Engineer: A tryptophan on one helix of our target, an HTH tetR-type domain-containing protein, lies against the first helix of a 72-residue minibinder.

The target is: MTERKNEAHDMVMESLTQALLQLMEKKPLSKINVSELCTRAGVGRVSFYRNFDSMDDILVQHLKKCTDEWWRDFSQKEVESFYTDFWPELLEQYRANGHLVRLLYENNASHLIKDHIFACCRTTFEVDEEESYARAALAGALYGMVDEWIKRGMGSLPENFSIRKIINLMPRQEALTKKEL

The starting binder is: SEEAEEDEATIQELLDPMFVIFVKYLFVEGIFEATEDEELRELAEETLEGLEEELKPYHALFLERMRRLKAR

Predicted starting complex, target first:
């Protein structure tokens, strides 16, 4: 039963995603109505409202499905591989969906990517206040890095891209304490 | 099957905390590698060890349930 509902949702999502991408080639997302989207997708309007909160939600749920499937597959690796492979592969999920991602940014809907990343970091939300702040900070940093990379055109990863490199760009302690001049 | 559905639910419940633990690890490792402060490096090292111990049981159970699912 749950598997059959998931399969139906996936088929509806795929049909709507393709239809929406095709329509967005011709006009902005704000000018696309649900009726024409559903007609193009061959999907009833009731089925749309049952599965999605909005047209933007179609694109973000598609991205979420891709990243969830990736993380499930990635998690089967040996732990040592996590450290080398995580960033290139995570960004590749966004690049593989680059048309969709660019359309979100062009239509002032990039906050949906932010919300998705924050949800990923808080899906196991604890009542502990300190943990809540830590997860929000981690999500913010992760989003900031992804957002900057997207805005720069989703190109090749910078050489030596890492959190260590980012920390090293900050002023060094000795430099800060000796800058009295 | 009912066993397959349970394994799928368990897998999903494991993936979420694994993601959070690993993201924490990446940021703390960045601090460990970059800092020139010995006290902060030592704290970061202790934190990394704790995160590894926290991740281990989740990852082991995840791999076990994935193997069971594939064997079907």
């Amino acid at each position: 039963m749950t598997e059959r509902k998931n399969e139906a949702h996936d088929m509806v999502m795929e049909s709507l995603t393709q239809a929406l991408l095709q329509l967005m080639e011709k006009k902005p997302l704000s000018k696309i109505n649900v009726s024409e989207l559903c007609t193009r997708a061959g999907v009833g309007r009731v089925s749309f409202y049952r599965n999605f909160d909005s047209m933007d939600d179609i694109l973000v749920q598609h991205l979420k499905k891709c990243t969830d499937e990736w993380w499930r597959d990635f998690s089967q690796k040996e732990v040592e591989s996590f450290y080398t492979d995580f960033w290139p592969e995570l960004l590749e999920q966004y690049r593989a969906n680059g048309h969709l991602v660019r359309l979100l940014y062009e239509n002032n809907a990039s906050h949906l990517i932010k919300d998705h990343i924050f949800a990923c970091c808080r899906t196991t939300f604890e009542v502990d206040e300190e943990e809540s702040y830590a997860r929000a900070a981690l999500a913010g940093a992760l989003y900031g890095m992804v957002d900057e990379w997207i805005k720069r055109g989703m190109g090749s990863l910078p050489e030596n891209f890492s959190i260590r490199k980012i920390i090293n760009l900050m002023p060094r302690q000795e430099a800060l304490t000796k800058k009295e001049l | 099957s009912e066993e397959a559905e349970e394994d799928e639910a368990t897998i999903q419940e494991l993936l979420d905390p694994m993601f959070v633990i690993f993201v924490k690890y990446l940021f703390v490792e960045g601090i460990f590698e970059a800092t020139e402060d010995e006290e902060l490096r030592e704290l970061a090292e202790e934190t990394l060890e704790g995160l590894e111990e926290e991740l281990k049981p989740y990852h082991a159970l995840f791999l076990e349930r994935m193997r069971r699912l594939k064997a079907r």

Analyst: Every structure and effect here is computed rather than measured, with outcomes drawn from comparing predicted interfaces. Each variant is judged against the best design so far, the reference.

Engineer: Binder L15 rests on target W71 and R72, with a backbone hydrogen bond to W71. Does L15K make the binder less effective?

Analyst: Yes, it is predicted to be less effective. The lysine still touches W71 and forms a salt bridge with target D68, but the hydrogen bond and the R72 contact disappear. The new charge pair probably fails to repay the loss of leucine's fit.

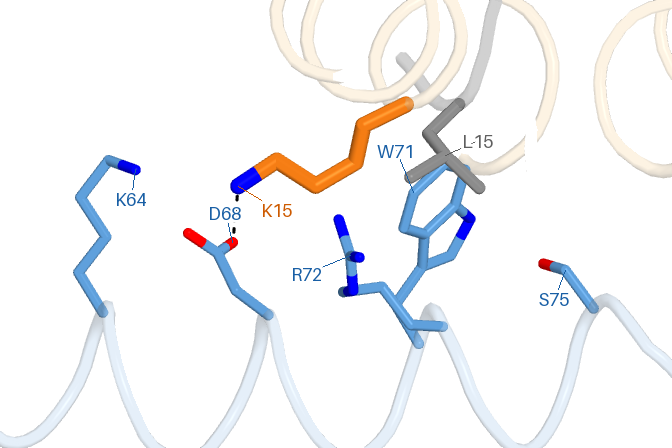
Binder L15K near target D68, W71 and R72, with the old side chain gray, the new one orange and target residues blue. In every panel, a dashed line is a polar contact in that particular model; the description keeps to bonds found in a majority of the models.

Engineer: Besides that leucine, binder E8 pairs with target R72, V20 touches target C121 and R135, and L63 meets target Q76. Would E8L/L15A/V20T/L63F be a stronger or a weaker candidate?

Analyst: Far weaker, the predictions suggest, and the binder sits differently. A15 now meets target I163 and R164, T20 hydrogen-bonds to target W87, and L8 and F63 have no stable partners. Losing several original contacts together may unseat the helix, but no single substitution can be blamed.

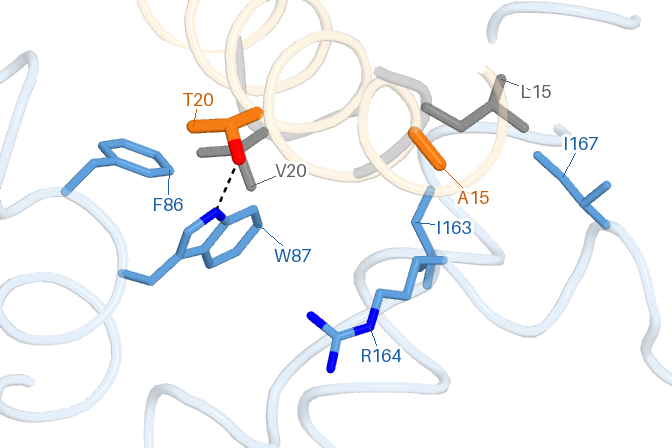
Binder L15A and V20T near target W87, I163 and R164, with the old binder laid onto the new pose.

Engineer: Binder I11 grazes target R72, and M18 grazes target W71 and S75. F27 lies against target L138, A141 and I163, and A34 against target I167. True or false: I11V/M18E/F27K/A34S weakens binding.

Analyst: True, predicted binding is far weaker. The binder cannot be placed reliably, so its new contacts are unknown. Putting a charge into F27's hydrophobic surroundings is a plausible cause, though this variant doesn't isolate it.

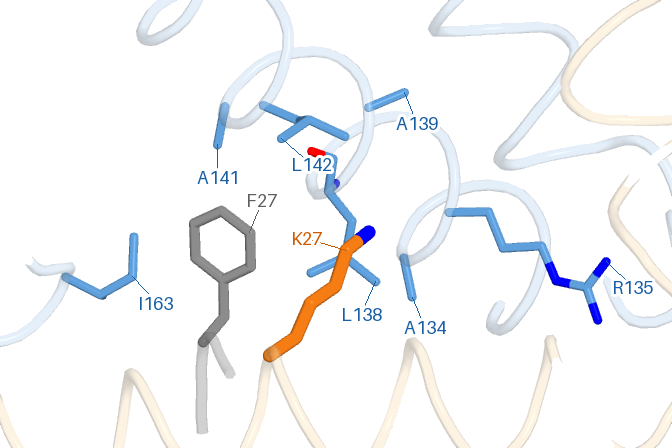
Binder F27K near target L138, A141 and I163, with the variant laid onto the reference pose.

Engineer: Binder D16 only brushes target T123 and T124. Does D16Q do anything to binding at all?

Analyst: Not really, it is predicted to be neutral. Glutamine hydrogen-bonds to the backbone of target A119 and R122 and leans on T123, while binder I31 loses target I167. The gains and the loss may cancel, and the starting design stays the reference.

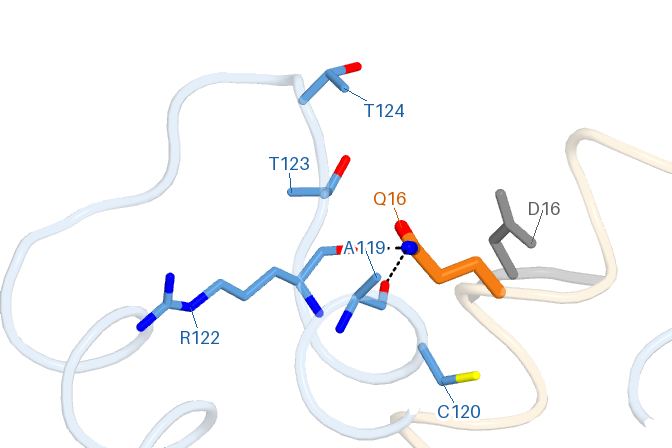
Binder D16Q beside target A119, R122 and T123.

Engineer: Binder E33 lies against target R164. Does E33D render the binder less effective?

Analyst: No, it is modelled as equally effective, so E33 stays. Aspartate keeps the negative charge and still reaches R164, which suggests that the exact length matters little here.

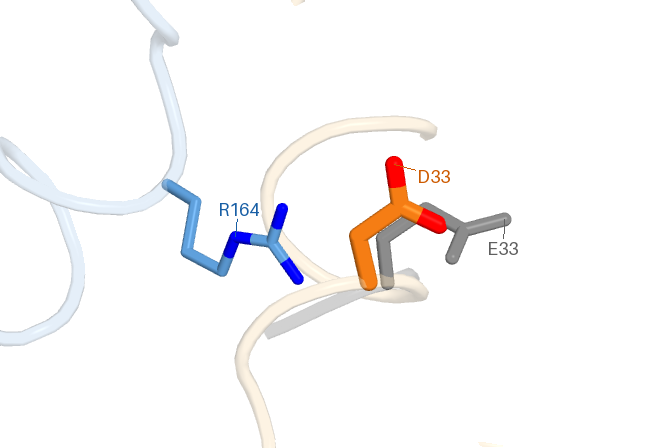
Binder E33D beside target R164.

Engineer: Binder F19 sits among target W71, F86 and C120, and K70 hydrogen-bonds to target Q76. E33 and A34 touch target R164 and I167, respectively. Would F19I/E33Q/A34H/K70L be stronger or weaker?

Analyst: Much weaker, by prediction, with no dependable bound arrangement to inspect. Isoleucine may fill the aromatic site poorly, or histidine may crowd alanine's place, but these effects can't be separated.

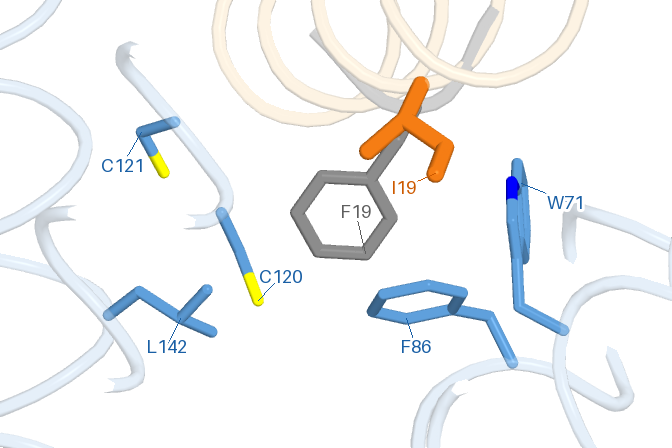
Binder F19I near target W71, F86 and C120, with the variant laid onto the reference pose.

Engineer: Binder Y25 rests on target Y83, while M18, F19 and K70 have the contacts already described. True or false: M18W/F19W/Y25E/K70S makes a weaker binder.

Analyst: True, it is predicted to be far weaker. Yet both tryptophans engage the target: W18 meets W71, S75 and F82, and W19 meets W71, F86, C121 and L142 and hydrogen-bonds to the C120 backbone. E25 hydrogen-bonds to target Y83, while S70 loses target Q76. Adjacent tryptophans might crowd the site, or the tyrosine ring may be missed, but the contacts don't settle it.

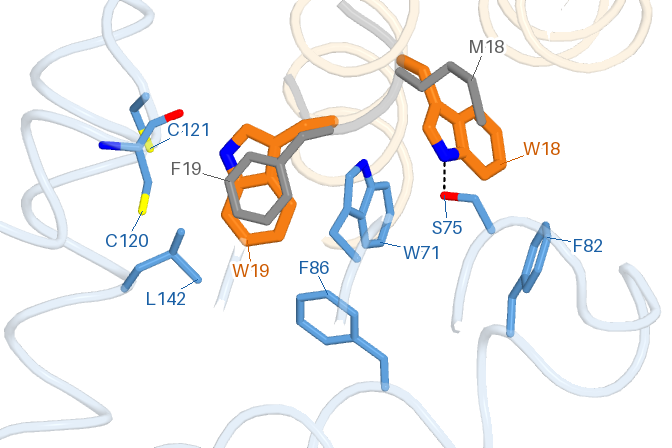
Binder F19W and M18W among target W71, S75, F82 and F86.

Engineer: Binder P17, in the first helix, has no lasting contact with the target. Does P17A affect binding at all?

Analyst: Yes, it strengthens predicted binding, and this variant becomes the reference. Alanine has no lasting contact either, so contacts don't explain the gain. Proline lacks the backbone NH used in helical hydrogen bonds, and replacing it here probably steadies the binding helix.

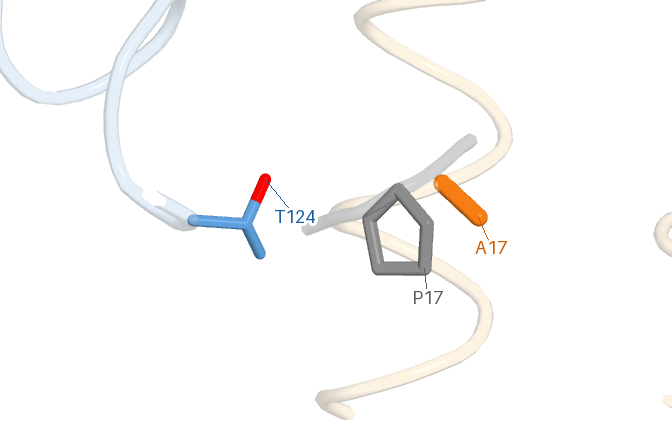
Binder P17A with target T124.

Engineer: In this reference, binder E36 sits in a loop and just skims target R172. Does E36W make the binder less effective?

Analyst: No, it is expected to be equally effective. Tryptophan also only skims R172, so its large ring apparently finds nothing to bury itself against.

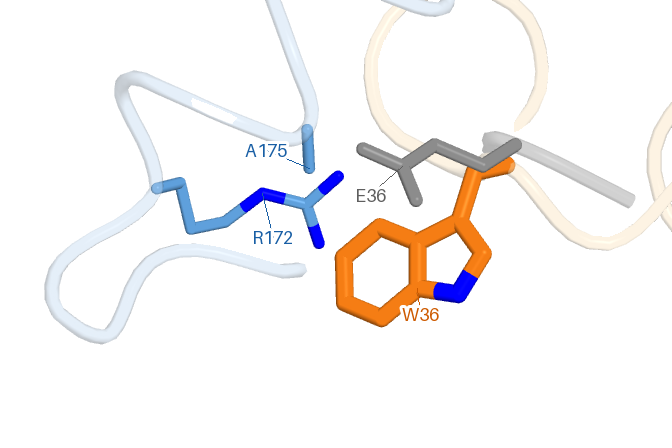
Binder E36W near target R172 and A175.

Engineer: Would E36D, at that same glancing contact, be a stronger or a weaker candidate?

Analyst: Neither, it seems equivalent in the predictions. Aspartate forms a salt bridge with target R172, but a charge pair on a loop may add little when water competes for both partners. E36 stays.

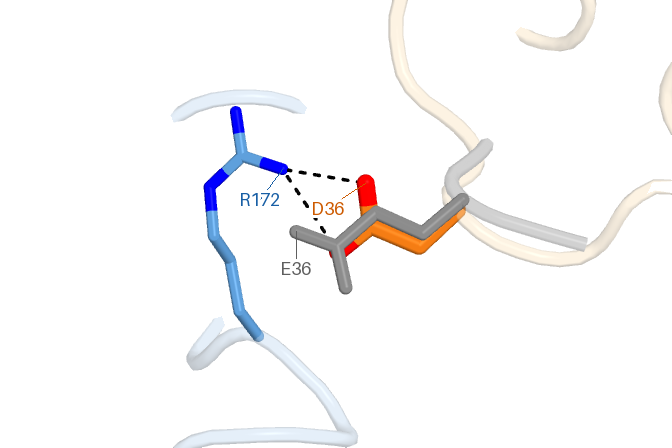
Binder E36D beside target R172.

Engineer: Binder F22 presses against target F82, Y83 and F86. True or false: F22V weakens binding.

Analyst: False, predicted binding becomes stronger, and F22V joins P17A in the reference. Valine keeps F82 and F86, while binder V23 gains target F86 and binder L26 gains target Y83 and W87. Binder K24 also no longer sits close to the like charge of target R135. The smaller side chain probably lets its neighbours settle against the aromatic surface.

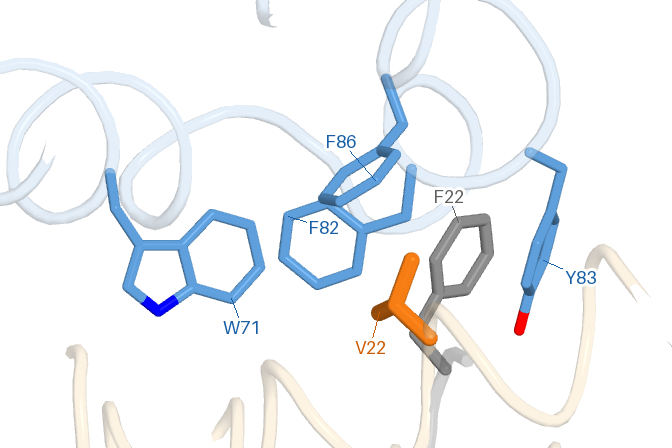
Binder F22V among target F82, Y83 and F86.

Engineer: Binder E52, on the second helix, leans on target Y83. Does E52Q do anything to binding?

Analyst: Not really, the computed effect is neutral. Glutamine has nearly the same shape and keeps that contact, so the charge appears dispensable. The reference is unchanged.

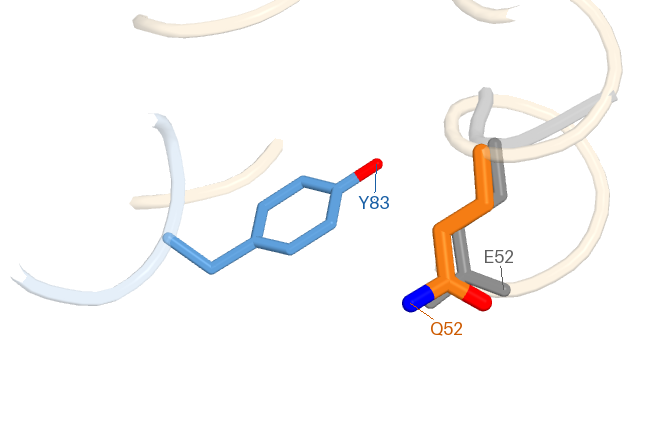
Binder E52Q beside target Y83.

Engineer: Binder V20 touches target C121 and R135. Does V20Y leave the binder less effective?

Analyst: No, it is predicted to be about as effective, and V20 stays. Tyrosine keeps both partners and adds target L138, while binder F19 and V23 reach target L142. However, the salt bridges from binder K24 to target E131 and from binder E33 to target R164 are lost, perhaps offsetting the extra packing.

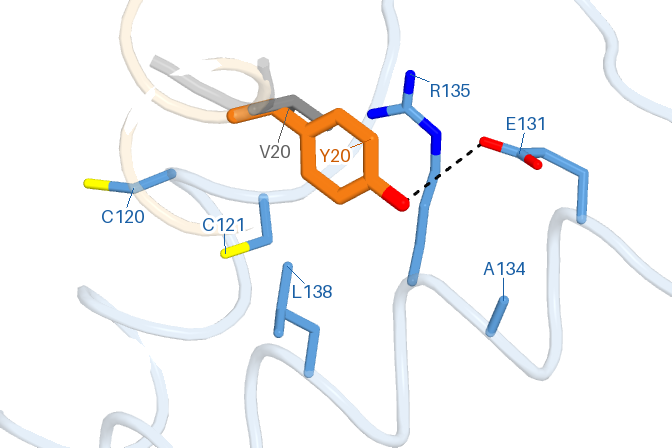
Binder V20Y near target C121, R135 and L138.

Engineer: Binder D16 now rests on target T123, F19 on target W71, F86 and C120, and V22 on target F82 and F86. E29 grazes target Y83. Would D16P/F19W/V22A/E29K be stronger or weaker?

Analyst: Stronger, the predictions indicate, and it becomes the reference. W19 keeps the phenylalanine's partners and adds target L90 and C121. A22 retains target F86, K29 hydrogen-bonds to the backbone of target Y83, and P16 only brushes target T123.

F19W also appears in the variant with W18 and F22 that is predicted to be far weaker, so a large ring at 19 may need smaller neighbours. Still, no substitution here can be credited alone.

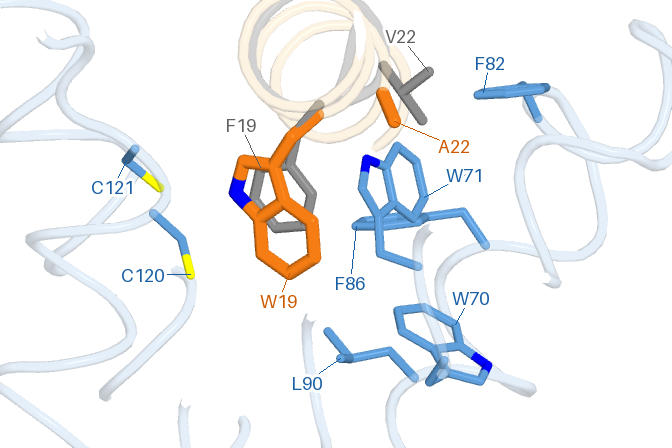
Binder F19W and V22A among target W71, F86, L90, C120 and C121.

Engineer: Binder F27 now nestles against target L138, A141, L142 and M145. True or false: F27K alone makes a weaker binder.

Analyst: True, modelled binding weakens, so F27 stays. Lysine keeps only L138. Its slender, charged side chain probably can't cover this hydrophobic patch as the ring does.

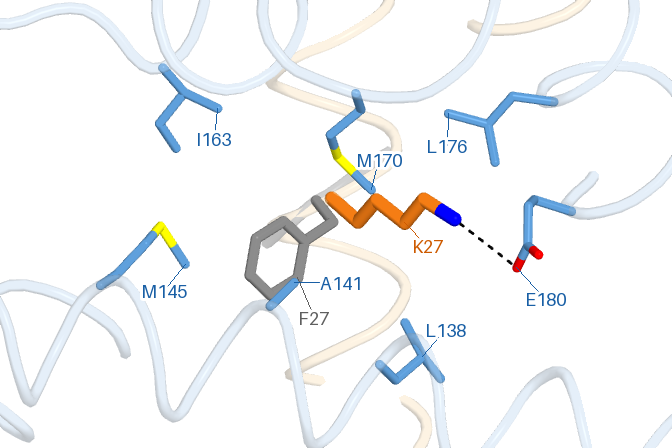
Binder F27K near target L138, A141 and M145.

Engineer: Which design comes out best overall?

Analyst: The one carrying D16P/P17A/F19W/F22A/E29K relative to the start, with far better predicted binding and a confidently modelled interface.

Its sequence is: SEEAEEDEATIQELLPAMWVIAVKYLFVKGIFEATEDEELRELAEETLEGLEEELKPYHALFLERMRRLKAR

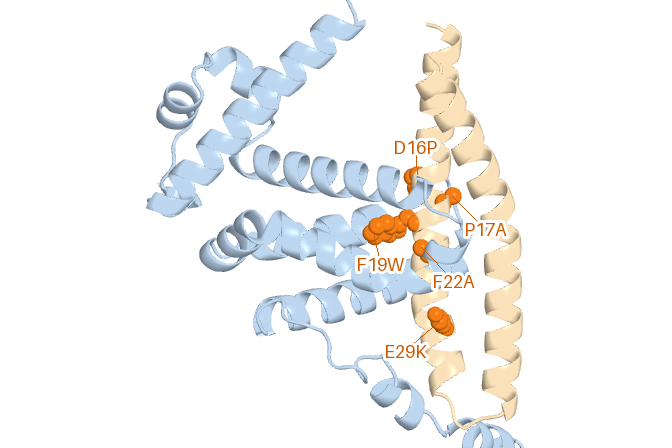
The whole final complex, with the target pale blue, the binder pale orange and side chains that differ from the start as orange spheres.

Engineer: What does this target want from a binder?

Analyst: The predictions favor a hydrophobic face on the first helix. That means leucine at 15 against target W71 and R72, an aromatic ring at 19 among target W71, F86 and C120, and phenylalanine at 27 on the patch around target L138 and L142. At 22 they favor a small nonpolar side chain, which seems to let binder V23 and L26 close in. The second helix adds contacts from target S75 to Y83, though their worth is largely untested.

Single substitutions at binder 33, 36 and 52 change little, even with a new salt bridge. The things to avoid are lysine at 15 or 27, a bulky ring at 22, and proline at 17, although the best design accommodates one at 16.